Nanobody replacements at the surface of a bacterial PIN domain

The binder covered a patch in the C-terminal half of a bacterial PIN domain-containing protein, where short helices and their adjoining loops presented a mix of nonpolar side chains, arginines and exposed backbone. Both the structures and the verdicts on whether binding rose, fell or held steady came from computation, not measurement.

Target sequence: MRILLDTHVLLWSLGQPEHLPRDQRDTLCRRENEVYFSAASIWEIAIKTGLKRFGFNCRPDDIAAAARETGFTELPVLARQASQVAQLPPIHGDPFDRLLIAQAMTVRATFVTADAMLWRYGALVQVI

Starting nanobody sequence: EVQLVESGGGLVQAGGSLRLSCVASGIIDVGDEMAWYRQPPGNERDWVATIFDDDEEYADSVKGRFTVSRDNAKNTLYLQMNSLEPEDTATYYCWDQQENIWGQGTLVTVSS

Backbone model:
């Protein structure tokens, strides 16, 4: 199956896998699964590292490189995906999450997140 | 192109009932997941109910009064609204998750 990671799950999978449920860790390692990370997550990391919020100390280039070395596939942000954000239900306001969800819908991927609020976007959202 | 068309809205007295329909047209089947939203006058669009396969979820304000269902052979989503209250006055929209599209809405007015 296709899987798109939210930004926090991406960071945990690369550096703090003990924060992931065991079932989720096993799912990310299965060869039959295509695990994506979005360029939008790299952009989010760049912004938050520059603001030094929440003790972020990650270099975006290092995160992207580590994701590729782990076997995750980069998902570029396409204009069609970005435009689909306008059609999302008004469930919450985080622009990064809304873009990631629109990308997941467009490529028909399961969106894995720790944010329980996102379940209303649909069954494509897997809350861990 | 897929289009969703809602119908069945109208004027009803408090305590009454209405059944809304949302018909999907186009080349594709309706998605596995569909939802009803409503927009009260002057307010934002609020979630009402979701159907996914055999599962249904409802907003607390409508539980026990509204029932969502679908007929896949007709590509139609339904919302049965019972025990209507003036607070249920809104334009009702259907949403298809797979295509991320909305219908144009159908107005429900509940008078006291």
């Amino acid at each position: 199956m296709r899987i798109l990671l939210d930004t926090h799950v991406l960071l945990w999978s690369l550096g703090q896998p003990e924060h992931l449920p065991r079932d989720q860790r096993d799912t990310l390692c299965r060869r039959e699964n295509e695990v994506y990370f979005s360029a939008a997550s790299i952009w989010e990391i760049a912004i938050k590292t520059g603001l030094k919020r929440f003790g972020f100390n990650c270099r975006p280039d290092d995160i992207a490189a580590a994701a590729r070395e782990t076997g995750f596939t980069e998902l570029p942000v396409l204009a069609r995906q970005a435009s689909q954000v306008a059609q999302l239900p008004p469930i919450h306001g985080d622009p990064f999450d809304r873009l990631l969800i629109a990308q997941a819908m467009t490529v028909r991927a399961t969106f894995v997140t720790a944010d329980a609020m996102l379940w209303r976007y649909g069954a494509l959202v897997q809350v861990i | 192109e897929v289009q969703l068309v809602e119908s069945g809205g109208g004027l009803v007295q408090a305590g009454g009932s209405l059944r809304l329909s949302c018909v999907a047209s186009g080349i594709i089947d309706v998605g596995d997941e569909m939802a009803w939203y409503r927009q009260p006058p002057g307010n934002e669009r609020d979630w009402v109910a979701t159907i996914f396969d055999d599962d249904e979820e409802y907003a607390d304000s409508v539980k026990g009064r509204f029932t969502v269902s679908r007929d896949n052979a007709k590509n139609t989503l339904y919302l049965q609204m019972n025990s209507l209250e003036p607070e249920d006055t809104a334009t009702y929209y259907c949403w298809d998750q797979q295509e991320n599209i909305w219908g144009q809405g159908t107005l429900v007015t509940v008078s006291s």

Residues were numbered sequentially along each chain, not by an antibody scheme. At the start, the nanobody's framework lay against target P89, P90, W119 and R120. CDR1 and CDR2 met target G122 and A123, while CDR3 reached target Q84, Q87, M105 and R108. Each mutant was built on the current lead, initially this starting design, and compared with it. All replacements were in the binder.

The first mutant carried E57K, at a CDR2 glutamate with no stable contact to the target. It was predicted to be helpful and became the current lead. The lysine rested on target W119, perhaps because a long, positively charged side chain suits the face of an aromatic ring.

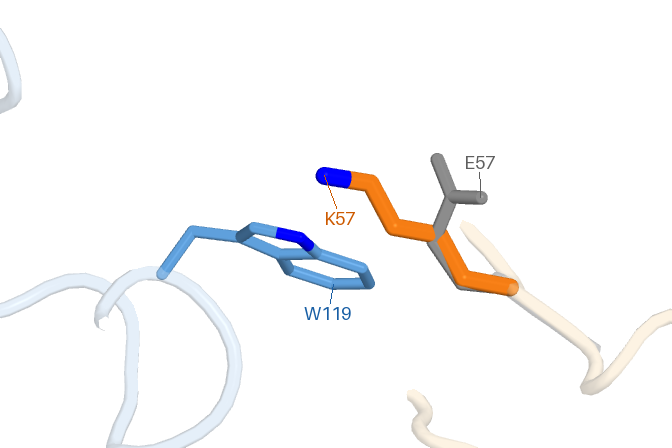
E57K is shown beside target W119, with the old side chain gray, the new one orange and target residues blue. Dashes in these pictures mark polar contacts in a single prediction; some don't hold up in repeat predictions, and the text doesn't count them.

Q98W replaced a CDR3 glutamine that only grazed target R108. This was expected to hurt badly, and it was dropped. The complex could not be modelled with confidence, leaving no new contacts to interpret.

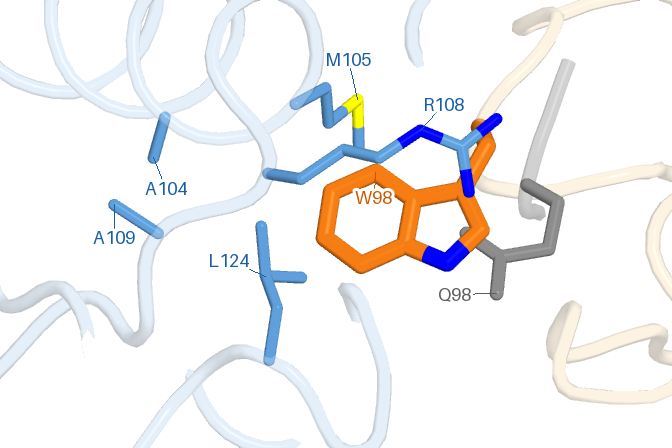
Q98W is shown with target M105, R108 and L124.

Next door, binder Q97 lay against target M105, and Q97E gave it a negative charge. The prediction was strongly harmful, with no reliable binding geometry. A carboxylate may have been costly beside the methionine in this particular setting.

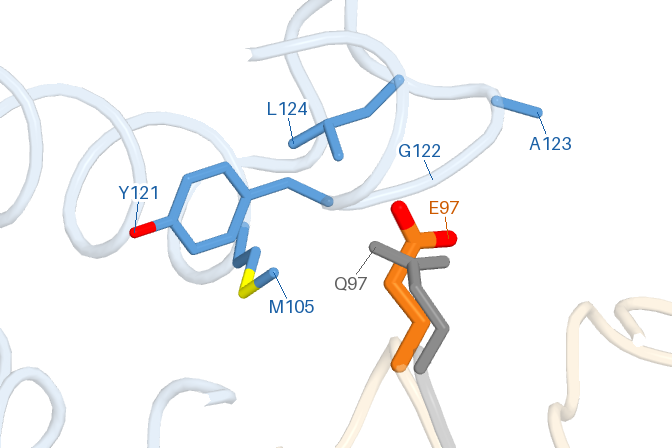
Q97E is shown with target M105, Y121 and L124.

E33I changed a CDR1 glutamate that touched target G122 and A123 and hydrogen-bonded to the A123 backbone. It too was predicted to be very harmful, and the binder's placement became uncertain. An isoleucine side chain cannot hydrogen-bond, which may have mattered while the interface relied on that link.

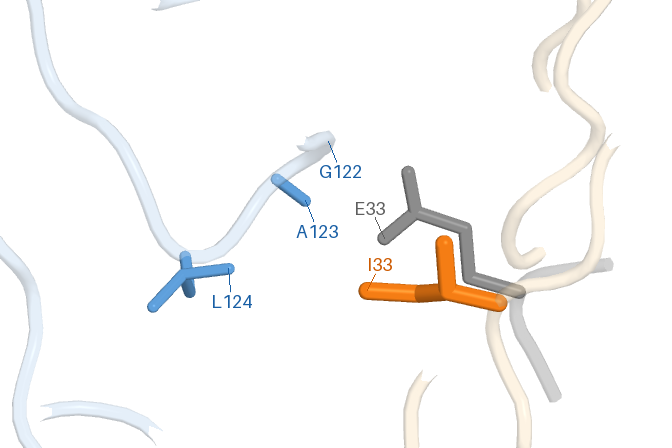
E33I is shown with target G122, A123 and L124.

Q98D, E99N and N100F were then made together in CDR3. Binder Q98 had brushed target R108, E99 had formed a salt bridge with it, and N100 had hydrogen-bonded to target Q84 while touching Q87 and M105. The combination was expected to help and became the current lead. D98 took over the salt bridge, N99 had no lasting contact, and F100 covered target Q84, Q87 and M105. The whole binder shifted. Its E33 gave up target G122 and the A123 hydrogen bond to pair with R108, its Y37 gained packing and a backbone hydrogen bond with target Y121, and its K57 left target W119. Better charge pairing and a broad ring over the methionine were plausible reasons, though no single replacement could be credited.

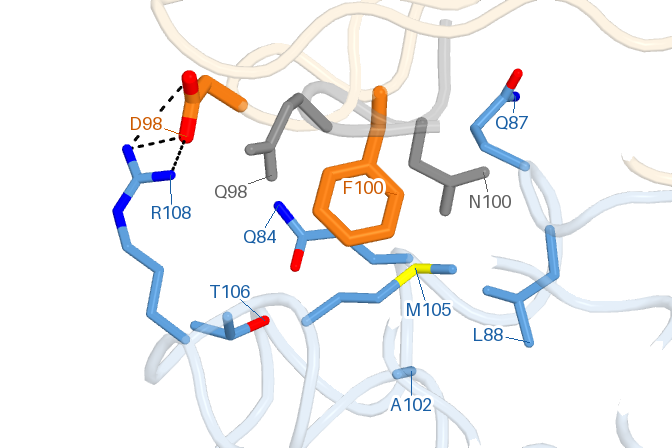
N100F and Q98D are shown with target Q84, Q87, M105 and R108.

The next mutant combined F52W, A59F and D98F. Binder F52 had rested on target R108, A59 had skimmed target W119, and D98 had held its salt bridge to R108. The set was predicted to be harmful and was not kept. W52 moved to target A123, F59 found no steady partner, and F98 lay against R108. Binder E33 also lost its salt bridge, while binder Y37 and E44 lost their packing on target Y121 and I91. Leaving the arginine without acidic partners was one likely cost.

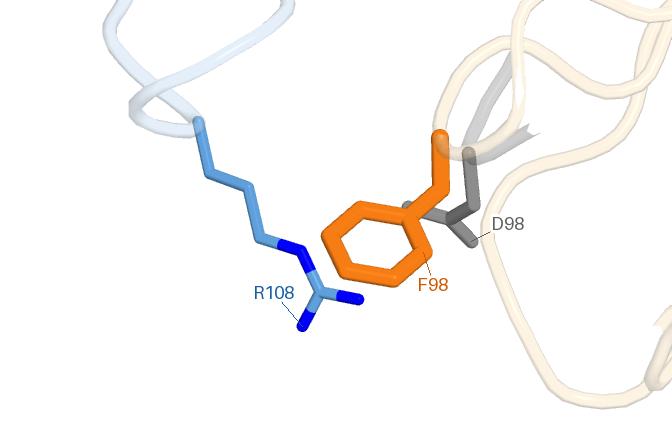
D98F is shown beside target R108.

Q97E was tried again in the shifted interface, where the glutamine still touched target M105. Once more it was expected to hurt severely, and no dependable model emerged. With binder E33 and D98 already gathered around target R108, another acid may have crowded the area with negative charge.

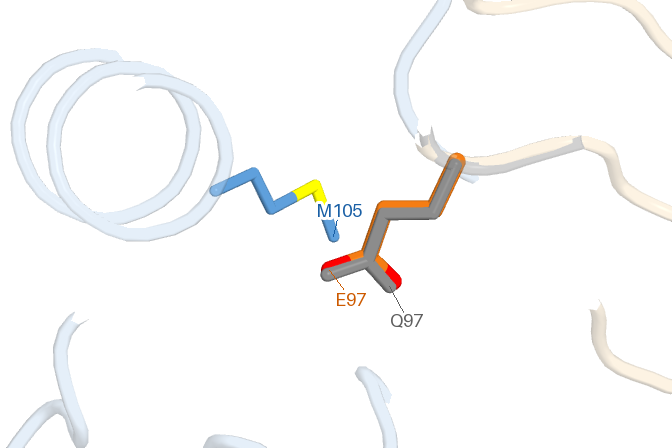
Q97E is shown beside target M105.

T50V swapped a hydroxyl for a methyl group on a CDR2 threonine lying against target A123. Small as it was, the replacement was predicted to be very harmful and left the arrangement of the complex in doubt. Since the two residues have similar shapes, the hydroxyl may have mattered, although no hydrogen bond to the target explained this.

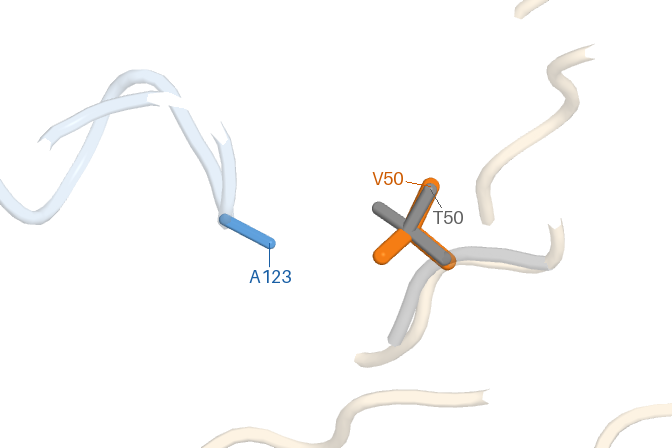
T50V is shown beside target A123.

F52L removed the CDR2 ring that rested on target R108. This was predicted to be harmless but brought no clear gain, so the current lead stood. The leucine made no consistent contact, and binder E33 lost its salt bridge to R108, suggesting that neither interaction was essential.

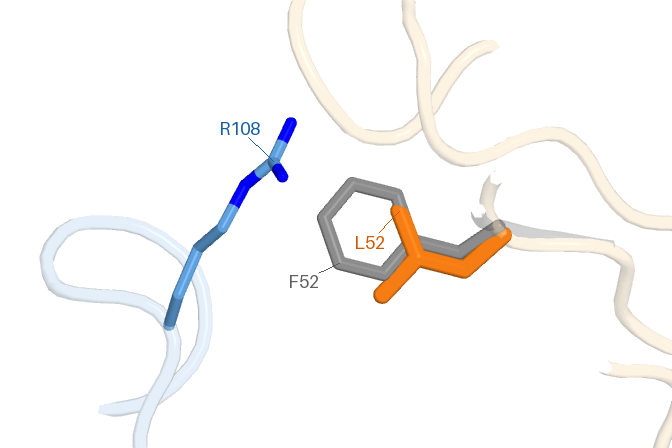
F52L is shown beside target R108.

G31D, E33I and Q97E came next as a group. Binder G31 had no regular contact, E33 was paired with target R108, and Q97 lay on target M105. Together they were predicted to be helpful, and this mutant became the current lead. The backbone of D31 hydrogen-bonded to R108, I33 packed against that arginine, and E97 stayed on M105. E33I and Q97E had each fared very poorly alone, so context evidently mattered. Removing the acid at 33 may have made one at 97 tolerable, and after the shift position 33 no longer supplied the hydrogen bond to target A123. The contribution of G31D was not isolated.

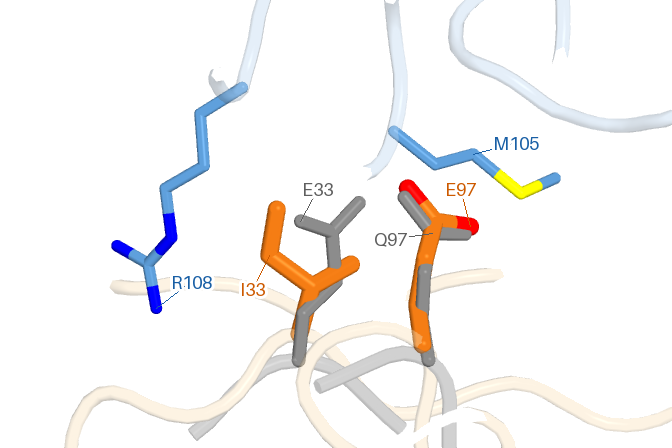
E33I and Q97E are shown with target M105 and R108.

D32H altered a CDR1 aspartate at the fringe of target R108. It was expected neither to help nor to hurt and was not adopted. The histidine made equally faint contact, so the position was probably too peripheral for its charge to count.

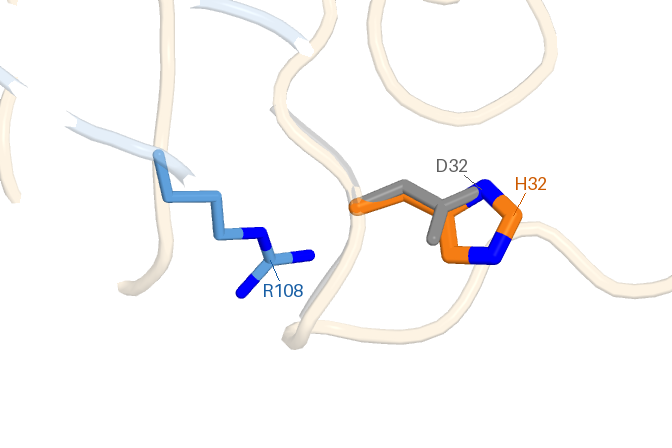
D32H is shown beside target R108.

Another mutant joined I33N, T50G and D98E, at residues that had packed on target R108, packed on target A123 and formed a salt bridge with R108, respectively. It was predicted to be strongly harmful. E98 kept the salt bridge and packed on the arginine, but N33 and G50 lost touch with the target. Binder D31 lost its hydrogen bond, and binder Y37 and E44 came away from target Y121 and I91. New contacts from binder F52 to target A123 and L124, and from binder F100 to target A102, apparently did not compensate.

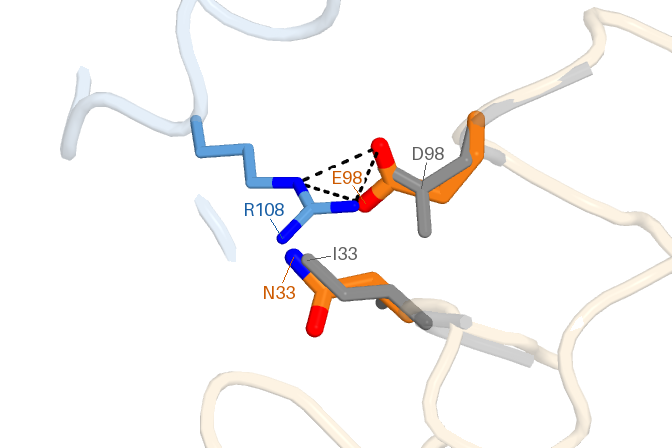
D98E and I33N are shown with target R108.

I33Y, T50Y and E97Y put tyrosines where the binder had touched target R108, A123 and M105, respectively. The trio was expected to hurt greatly and yielded no trustworthy complex. The rings may have been too bulky for positions already against the target.

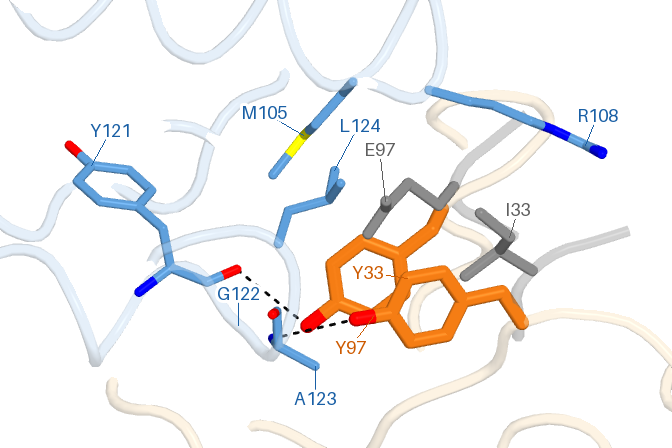
I33Y and E97Y are shown with target M105, R108 and A123.

E97N, D98Y and F100L reworked CDR3, where E97 had touched target M105, D98 had paired with target R108, and F100 had covered target Q84, Q87 and M105. A large harmful effect was predicted, and the binder could not be placed reliably. Losing both acids and the ring at once left the blame impossible to assign.

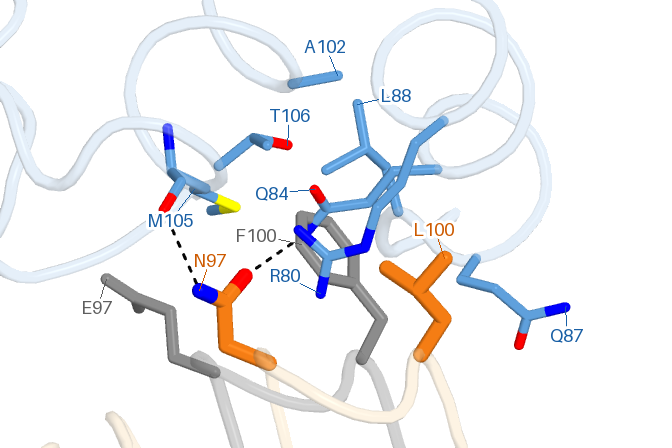
F100L and E97N are shown with target Q84, Q87 and M105.

E97F on its own set an aromatic ring where the glutamate had met target M105. This was expected to hurt badly, again without a credible model. Although methionine often packs well with aromatic rings, there may have been too little room here.

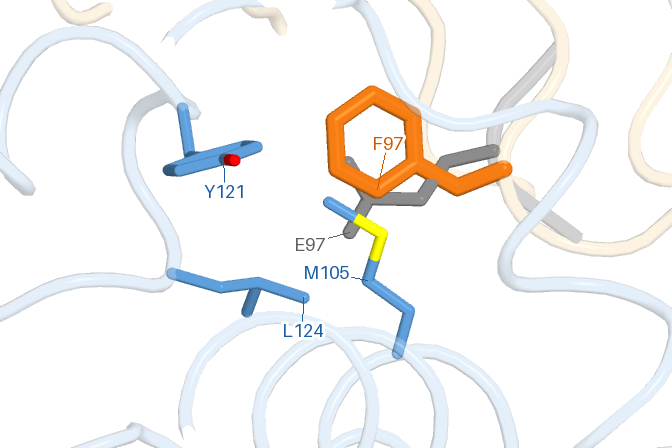
E97F is shown with target M105, Y121 and L124.

D29I replaced a CDR1 aspartate that had no persistent contact with the target. It was predicted to be helpful and gave a new current lead. The isoleucine made no such contact either, so the interface did not explain the gain. An effect on loop shape or overall charge was possible.

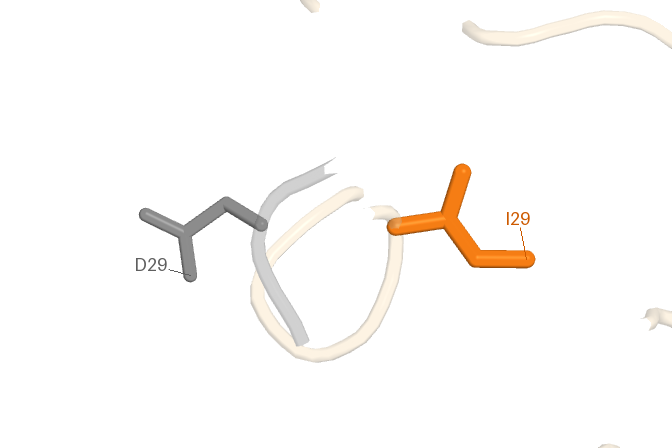
D29I is shown with the old binder laid onto the new pose and no target residue close enough to draw.

E97W returned to the glutamate on target M105. The replacement was predicted to be very harmful. The tryptophan reached target L88, P89 and M105, and binder I33, W95 and F100 gained contacts with target L124, P89 and L88, respectively. However, binder Y37 lost its packing on target Y121, and binder E44 lost both its packing on target I91 and its hydrogen bond to the H92 backbone. The large ring seemed to gain local contact by prying the framework away.

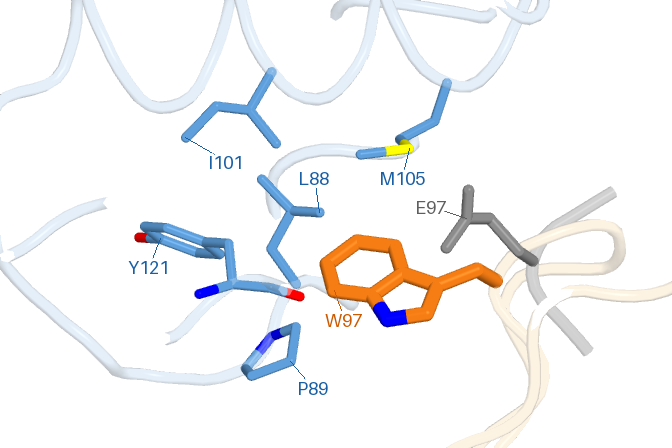
E97W is shown with target L88, P89, M105 and Y121.

T50V, A59M and D98E were combined at residues that had lain on target A123, grazed target W119 and paired with target R108, respectively. This mutant was expected to hurt heavily, and its binding geometry was unresolved. T50V had done as poorly alone in an earlier lead and might have been enough to account for it.

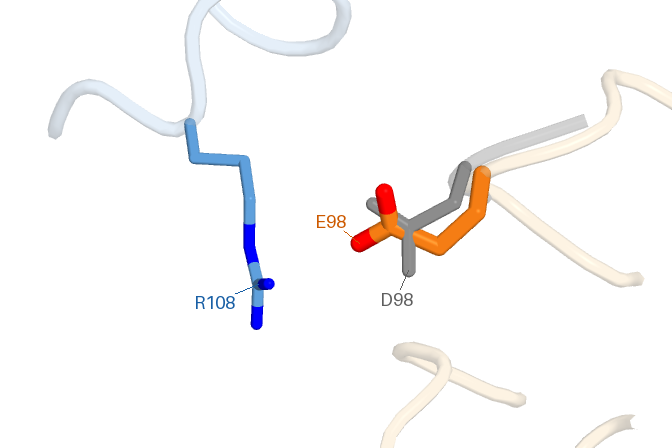
D98E is shown beside target R108.

F100Q exchanged the ring covering target Q84, Q87 and M105 for a polar amide. The predicted effect was severely harmful, with no confident model of the complex. Asparagine had served here before the shift, so the later interface had probably come to depend on the ring's broad surface.

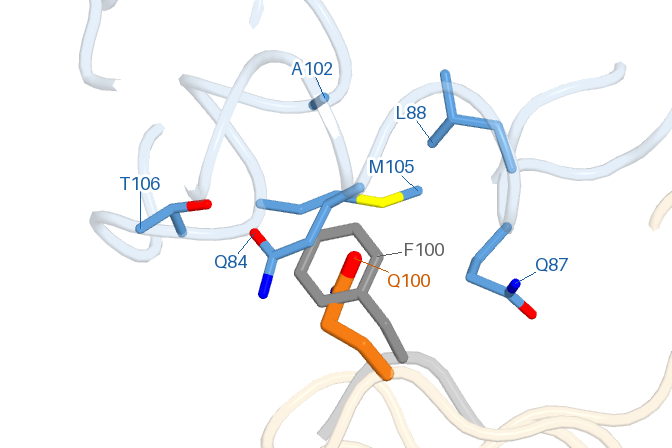
F100Q is shown laid onto the earlier design's pose, with target Q84, Q87 and M105.

The best design overall was the D29I mutant, which carried D29I, G31D, E33I, E57K, Q97E, Q98D, E99N and N100F. It was predicted to bind far better than the start, and its interface was modelled with confidence.

Final nanobody sequence: EVQLVESGGGLVQAGGSLRLSCVASGIIIVDDIMAWYRQPPGNERDWVATIFDDDEKYADSVKGRFTVSRDNAKNTLYLQMNSLEPEDTATYYCWDEDNFIWGQGTLVTVSS

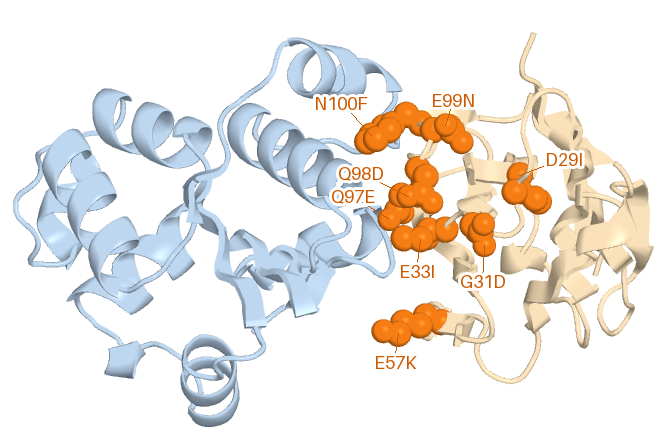
The whole final complex is shown with the target pale blue, the binder pale orange and the side chains that differ from the start as orange spheres.

The predictions favored a binder that surrounded target R108, with an aspartate at 98 for the salt bridge, the backbone of residue 31 for a hydrogen bond, and an isoleucine at 33 for packing. On target Q84, Q87 and M105 they favored a phenylalanine at 100. Binder position 97 suited a medium-sized polar residue, with glutamate succeeding only alongside G31D and E33I. Against target A123 they favored threonine at 50, joined by lysine at 57. Isoleucine at 29 was preferred for unclear reasons, while positions 32 and 52 each tolerated a replacement.

The framework carried the rest of the modelled interface, although these residues were never varied. Binder Y37, W47 and W102 laid aromatic rings on target P89 and the stretch from W119 to A123, binder R45 rested on target P90, and binder E44 and D46 formed salt bridges with target R120. The predictions argued against aromatic residues at 97 or 98, replacing T50, removing the ring at 100, and combinations that loosened Y37 and E44 from target Y121 and I91.